# Antibody Fv variants against a bacterial PAS domain S-box protein

The target is a bacterial PAS domain S-box protein, possibly a single domain of it. Its binding site spans helices, strands and loops, and mixes charged side chains with nonpolar patches.

Target sequence: MQNELLSEAILDQIADAVIYADRSGDIARWNRASVAMFGFSSEEALGQRLDLIIPEHLRAPHWRGFDAAMSTAVMKLQGRPTLTQALHKSGRKLYVEMTFALVKGDDDNVLGAVAMARDVTERIERERSAARTT

Starting Fv: VH: QVQLVQSGAEVKKPGASVKVSCKASGYTFTYYYINWMRQAPGQGLEWMGWIYPKVGKTKYADKFQGRVTFTLDTSISTAYMELSRLRSDDTAVYYCARKDTDLNGLDYWGQGTLVTVSS VL: DVVMTQSPLSLPVTLGQPASISCRSSQSLPSSGRPPRLHWYLQKPGQSPQLLIYKVSNRASGVPDRFSGSGSGTDFTLKISRVEAEDVGVYYCMQNTHDPPTFGQGTKLEIK

Modelled complex:
Amino acid sequence: MQNELLSEAILDQIADAVIYADRSGDIARWNRASVAMFGFSSEEALGQRLDLIIPEHLRAPHWRGFDAAMSTAVMKLQGRPTLTQALHKSGRKLYVEMTFALVKGDDDNVLGAVAMARDVTERIERERSAARTT
Amino acid sequence: QVQLVQSGAEVKKPGASVKVSCKASGYTFTYYYINWMRQAPGQGLEWMGWIYPKVGKTKYADKFQGRVTFTLDTSISTAYMELSRLRSDDTAVYYCARKDTDLNGLDYWGQGTLVTVSS
Amino acid sequence: DVVMTQSPLSLPVTLGQPASISCRSSQSLPSSGRPPRLHWYLQKPGQSPQLLIYKVSNRASGVPDRFSGSGSGTDFTLKISRVEAEDVGVYYCMQNTHDPPTFGQGTKLEIK
């Protein structure tokens, strides 16, 4: 019990956004950095599908990859930083750099997937602006 | 074999509180949401909320917000639902149920706990 | 909240005949390449509800193949190809695609 509380406090207080989804793709962890980045409170996000932050055109490919990872226990993108788009609660577009991992239980059954995300919107927009002036 | 066993029937007076237990067995308790429903006599099912045992997070239906509290004792794989400031229209059978993460449905239900509120 | 409306509310059926129960949601239950989270439960007399169908059309473990589910958007149907005596009870649809989860008001199936 006390080790579980410490682990949850660590996940909640990590500086990068941490999102954990169960096998169905429902949000089961949403740390303080996720609240700050995406605008949804923990109460608003928990139990919701990941569609909450996924632009509509990216939802079907996201779910194909997610469901494949759940069924095969293999995540092609595991550990590899991936630039993608996300949505803030306000509807504002975000550019996020994400890394993914499968989360497995004691018997190696897949419990879900975890992602860490960094908001790189300012960097991407600055780079696009700089490219236009050269 | 997955099983949810609830505490026995209760008779309460208006203004009191009731605490219903739901003991789980046959699976890893912390891996699954526990949902709470109620059913008034002759009526349909009503969702009250859920608790996620892994982190102790809760969500309550708006109707019950401020009157209902879900708690846990993970050492004995037990969830609790406490409903306060009881009134006669809280008379119902209260159910706990497990939400399966693959099915997303409520695949195992407790036997139900009748709570009767009368003066 | 998403309102789930069942029809009919009372369904008397002759043994061996088919039965059909409709469930309509007040909002679309969209799928993003996945079936909506629309489930059916049977509550037999004096018992707790039991899961029959999950995610529109998938039978739960131990459920006979005479039960089938279908639908999309706002309109969903549970069918029983040949009603048996053990099928008596109240049938509920439930959605947990949208927060909060909501149940239909129930359909009582009885043998004529």

The target's Asp22, Arg23, Ser24, Asp26 and Arg49 offer polar partners, while Ala28, Leu46, Trp63 and Leu111 offer nonpolar surface. Binder residues are marked HC (heavy chain) or LC (light chain) and numbered sequentially along each chain; unmarked residues are the target's. All structures and binding outcomes here are computed predictions, not measurements.

## HC K57Y and T58S

There is reason to expect that these swaps make binding much stronger than in the starting Fv. In CDR-H2, HC Tyr57 rests against Leu46 as the lysine did, and HC position 58 stays out of steady contact. HC Tyr33 gains a hydrogen bond to Asp22. A ring plausibly suits the leucine better than a flexible, charged chain, though the swaps are not tested separately. Both carry forward as the running best.

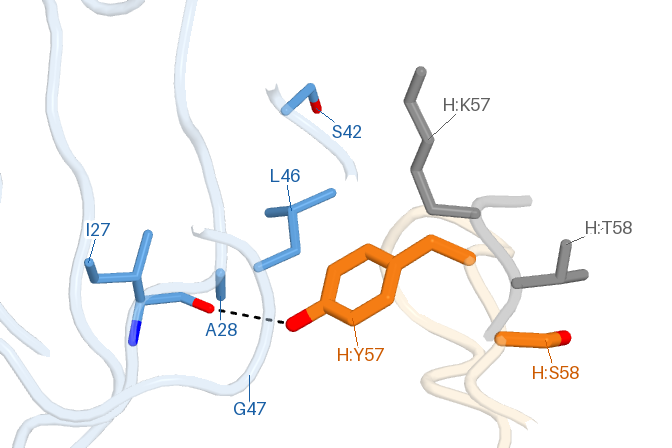
HC K57Y and T58S near Ala28 and Leu46, with old side chains gray, new ones orange and target residues blue. The close-ups each come from a single predicted structure, whose polar contacts are dashed; the discussion ignores those that don't recur across predictions.

## HC T101Q and LC T97D

Next to the running best, this variant is predicted to bind better. In CDR-H3, HC Gln101 keeps the contact with Asp22 and reaches Arg23, hydrogen-bonding to its backbone. In CDR-L3, LC Asp97 turns a glancing contact with Arg49 into a salt bridge. These gains appear to outweigh a lost hydrogen bond between HC Asn104 and Ser24. Both swaps are kept.

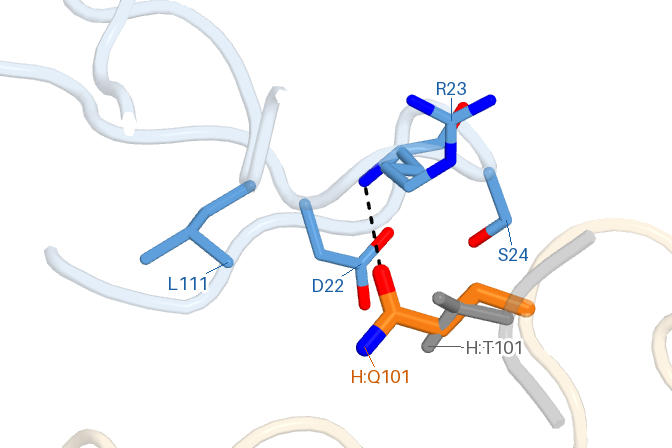
HC T101Q beside Asp22, Arg23 and Ser24.

## HC V55D, K59R and D102I

In the model, these swaps render the binder far less sticky. Beforehand, HC Val55 lies against Arg29, HC Lys59 bonds to the Leu46 backbone, and HC Asp102 pairs with Arg23. Isoleucine cannot form that salt bridge, but the variant cannot be placed reliably, so the cause remains uncertain. The swaps are dropped.

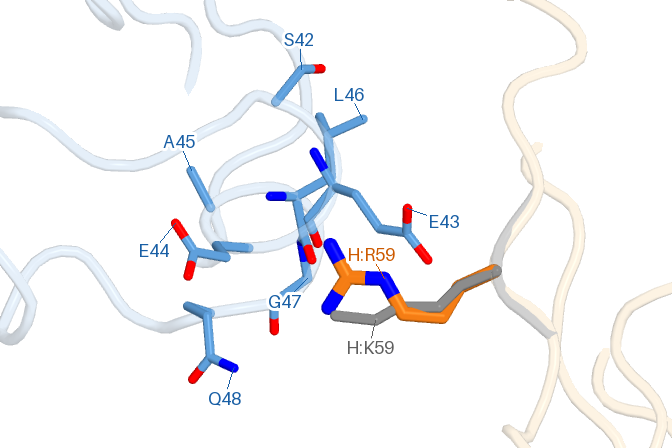
HC K59R near Glu43 and Leu46, with the variant laid onto the earlier design's pose.

## HC Y52M with LC P30Q and G33M

This design is expected to underperform the running best and is set aside. HC Met52 keeps Ala28 and adds Leu46, while LC Met33 settles against Ala60. However, LC Gln30 largely gives up the proline's contact with Arg49, and HC Tyr31 and HC Tyr33 lose their hydrogen bonds to Asp107 and Asp22. The added nonpolar contact seems not to compensate.

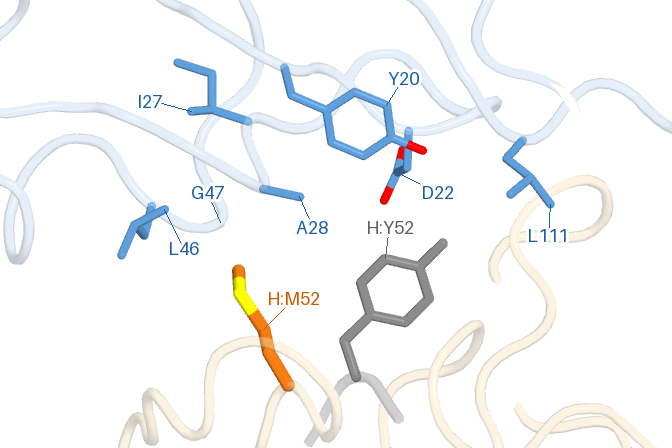
HC Y52M near Tyr20, Ala28 and Leu46.

## HC K54Y and K59N

Two CDR-H2 lysines are replaced, and the predicted outcome is a decline. HC Tyr54 still meets Leu111, HC Asn59 still bonds to the Leu46 backbone, and HC Trp50 gains contact with Leu46. These contacts do not explain the result. Both lysines stay.

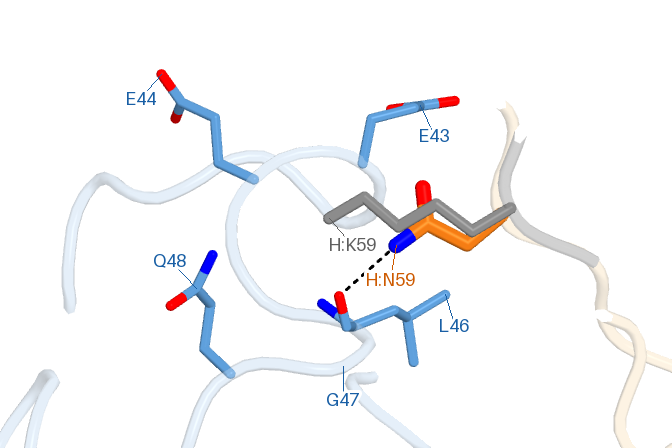
HC K59N near Glu43, Glu44 and Leu46.

## HC T28R and LC R34Y

This pair is computed to be roughly binding-neutral. In CDR-H1, HC Arg28 forms new salt bridges with Asp106 and Asp107. In CDR-L1, LC Tyr34 keeps Trp63 but trades the arginine's Asp67 salt bridge and Ser24 backbone bond for contact with Arg49 and a hydrogen bond to Asp51. Gains and losses may cancel, and neither swap is kept.

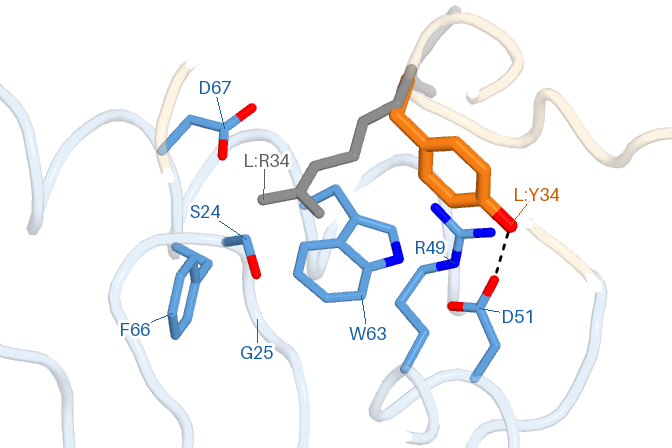
LC R34Y among Arg49, Asp51, Trp63 and Asp67.

## HC N104R with LC P30Y and R37N

These swaps can be expected to weaken binding. LC Arg37 in CDR-L1 bonds to the Ser24 backbone, pairs with Asp26 and lies against Arg49 despite their like charges. LC Asn37 does none of this, and LC Tyr30 also loses Arg49. HC Arg104 engages Ser24 and Asp26, perhaps compensating in part. The running best stands.

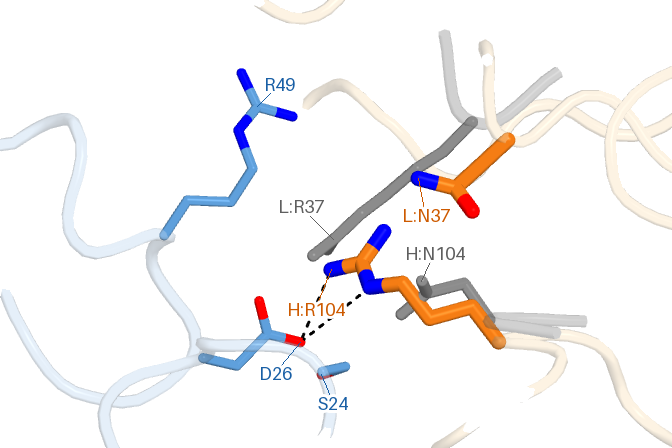
HC N104R and LC R37N with Ser24, Asp26 and Arg49.

## HC Y52F and K99R

Compared with the running best, this variant is predicted to bind about equally well. HC Phe52 covers Ala28 as the tyrosine did, suggesting that the hydroxyl is dispensable. HC Arg99 turns a marginal contact with Asp26 into a salt bridge, without evident net benefit. Neither swap carries forward.

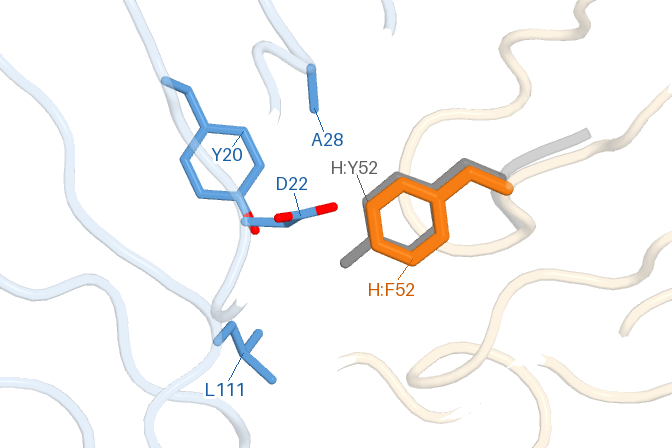
HC Y52F near Tyr20, Asp22 and Ala28.

## HC W50Q and LC R34I

As modelled, these swaps leave the binder about as sticky as before. HC Gln50 only grazes Gly47, where the tryptophan rested, but HC Tyr57 gains a bond to that residue's backbone. LC Ile34 loses the arginine's polar bonds while touching Trp63 and Arg49, so nonpolar contact may suffice there. The running best is unchanged.

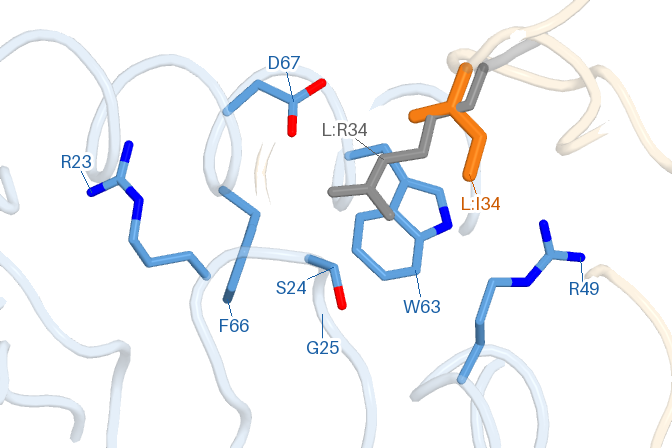
LC R34I near Arg49, Trp63 and Asp67.

## LC R34Y and R37K

The binder with these swaps is predicted to fall far short of the running best. LC Tyr34 keeps Ser24 and Trp63 but loses the Asp67 salt bridge. LC Lys37 keeps the Ser24 and Asp26 bonds, yet no longer rests on Arg49 while remaining near its charge. HC contacts with Asp107 and Leu111 are also lost. Since LC R34Y appeared in a neutral pair, suspicion falls on LC R37K. Both are dropped.

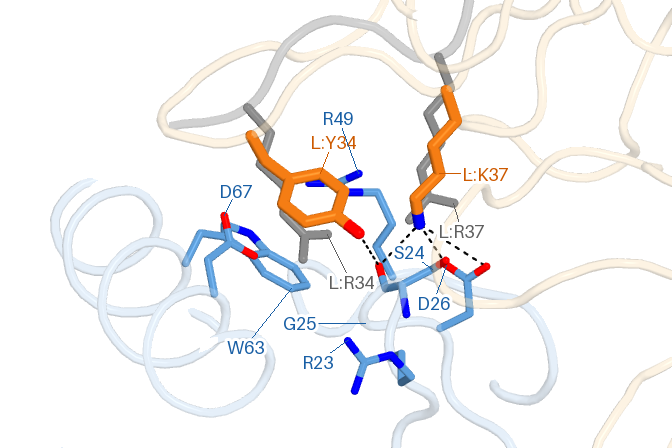
LC R34Y and R37K with Ser24, Asp26, Arg49 and Trp63.

## HC Y31S, Y33F and Y57N

Three tyrosines are replaced, and the computed outcome is a steep decline. In CDR-H1, HC Ser31 loses Asp107, Asn109 and Leu111, while HC Phe33, lacking a hydroxyl, loses Asp22. HC Asn57 retains Leu46 but not Ala28, and neighbouring CDR-H2 contacts fall away. No single swap can be blamed, and none is kept.

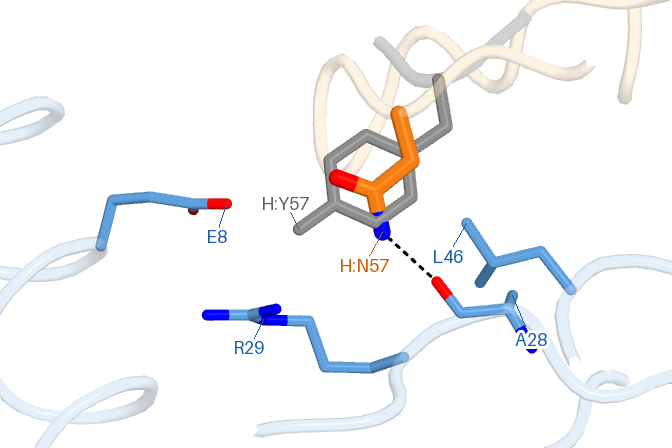
HC Y57N near Ala28, Arg29 and Leu46.

## HC Y31D and Y57F

These swaps are about binding-neutral in the prediction. HC Asp31 loses Asp107 and only brushes Asn109 and Leu111, while HC Phe57 loses Ala28 but keeps a ring on Leu46. The contacts of HC Tyr31 therefore seem expendable. The running best stays.

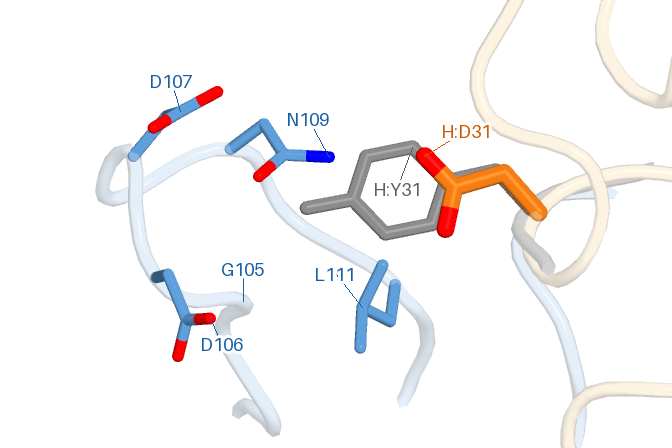
HC Y31D near Asp107, Asn109 and Leu111.

## HC Y31E and Y57D

There is reason to expect weaker binding from this pair, which is not retained. HC Glu31 keeps only a faint contact with Asn109, and HC Asp57 touches Leu46 but not Ala28. Because the previous design tolerates an acid at HC position 31, the likelier cost is placing a charge instead of a ring against the leucine.

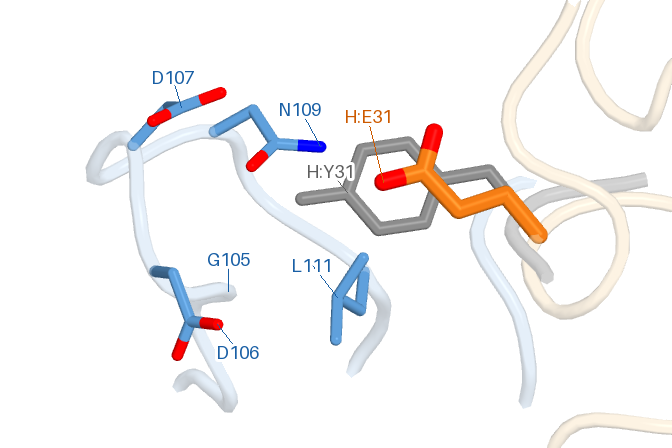
HC Y31E near Asp107, Asn109 and Leu111.

## HC Y52V and Q101R with LC R37E

Next to the running best, this variant is predicted to bind far worse and is discarded. The swaps alter residues that engage Ala28, Arg23 and Asp26, respectively, but no dependable binding arrangement emerges. Repulsion between LC Glu37 and Asp26, or HC Arg101 and Arg23, is only a possible explanation.

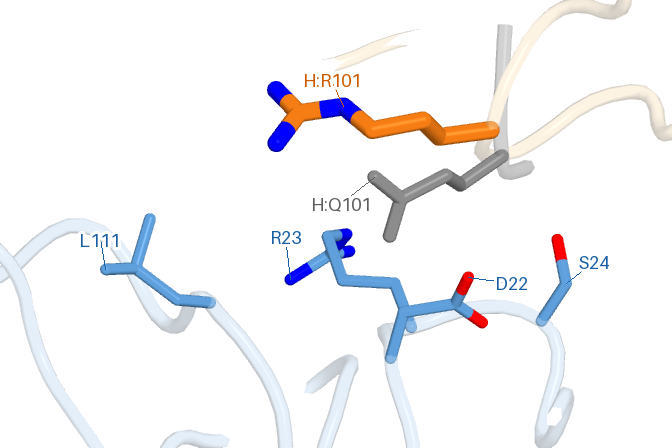
HC Q101R beside Asp22, Arg23 and Ser24.

## HC V55T and LC R37K

In the model, these swaps make the binder much less sticky. HC Thr55 leaves Arg29, and HC Gln101 no longer lies against Arg23. LC Lys37 retains the Asp26 salt bridge but loses Ser24 and Arg49, again suggesting that charge alone cannot replace the arginine, although HC V55T may contribute. Neither is kept.

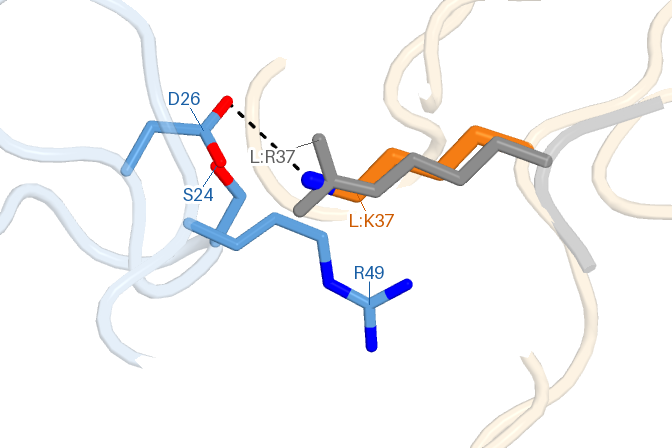
LC R37K with Ser24, Asp26 and Arg49.

## HC Y31N with LC D97G and D99Y

This design is predicted to outbind the running best, and all three swaps carry forward. HC Asn31 sheds most of the tyrosine's contacts, LC Gly97 loses the Arg49 salt bridge, and LC Tyr99 merely skims Gln48, as the aspartate did. HC Tyr57 gains a hydrogen bond to the Gly47 backbone, but the contacts otherwise leave the improvement unexplained.

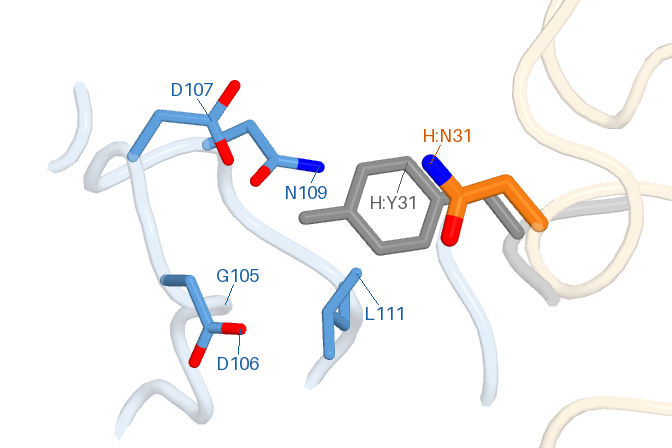
HC Y31N near Asp107, Asn109 and Leu111.

## HC Y31N, K57Y, T58S and T101Q with LC T97G and D99Y

The best design overall carries these swaps relative to the start. It has a confidently modelled interface and is predicted to bind far better than the starting Fv.

Final Fv: VH: QVQLVQSGAEVKKPGASVKVSCKASGYTFTNYYINWMRQAPGQGLEWMGWIYPKVGYSKYADKFQGRVTFTLDTSISTAYMELSRLRSDDTAVYYCARKDQDLNGLDYWGQGTLVTVSS VL: DVVMTQSPLSLPVTLGQPASISCRSSQSLPSSGRPPRLHWYLQKPGQSPQLLIYKVSNRASGVPDRFSGSGSGTDFTLKISRVEAEDVGVYYCMQNGHYPPTFGQGTKLEIK

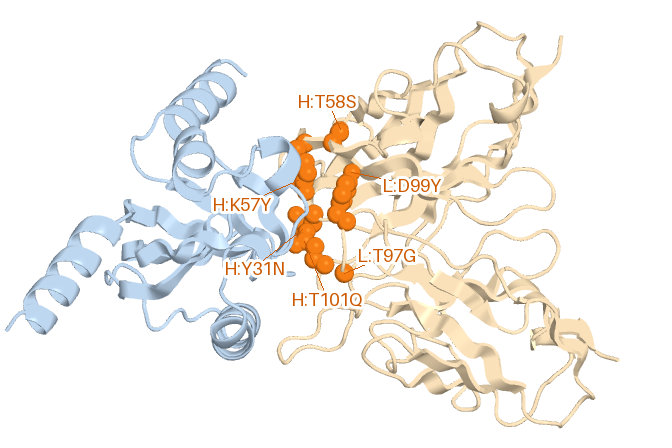
The final complex, with the target pale blue, the binder pale orange and side chains that differ from the start as orange spheres.

## What the predictions favor

Because every design combines swaps, preferences at single positions are inferences. The predictions favor an aromatic ring at HC position 57 against Leu46, and arginine at LC position 37, whose broad guanidinium group can engage Ser24, Asp26 and Arg49 together. The best designs also meet Asp22 and Arg23 with the polar groups of HC Tyr33, HC Gln101 and HC Asp102. In CDR-H2 they retain a ring at HC position 52, nonpolar HC Val55, and lysines at HC positions 54 and 59.

HC position 31 and LC position 34 appear more tolerant, and extra salt bridges do not reliably help. The predictions disfavor designs that replace LC Arg37, even with lysine, that put a small polar or acidic residue at HC position 57, or that lose the hydrogen bond from HC Tyr33 to Asp22.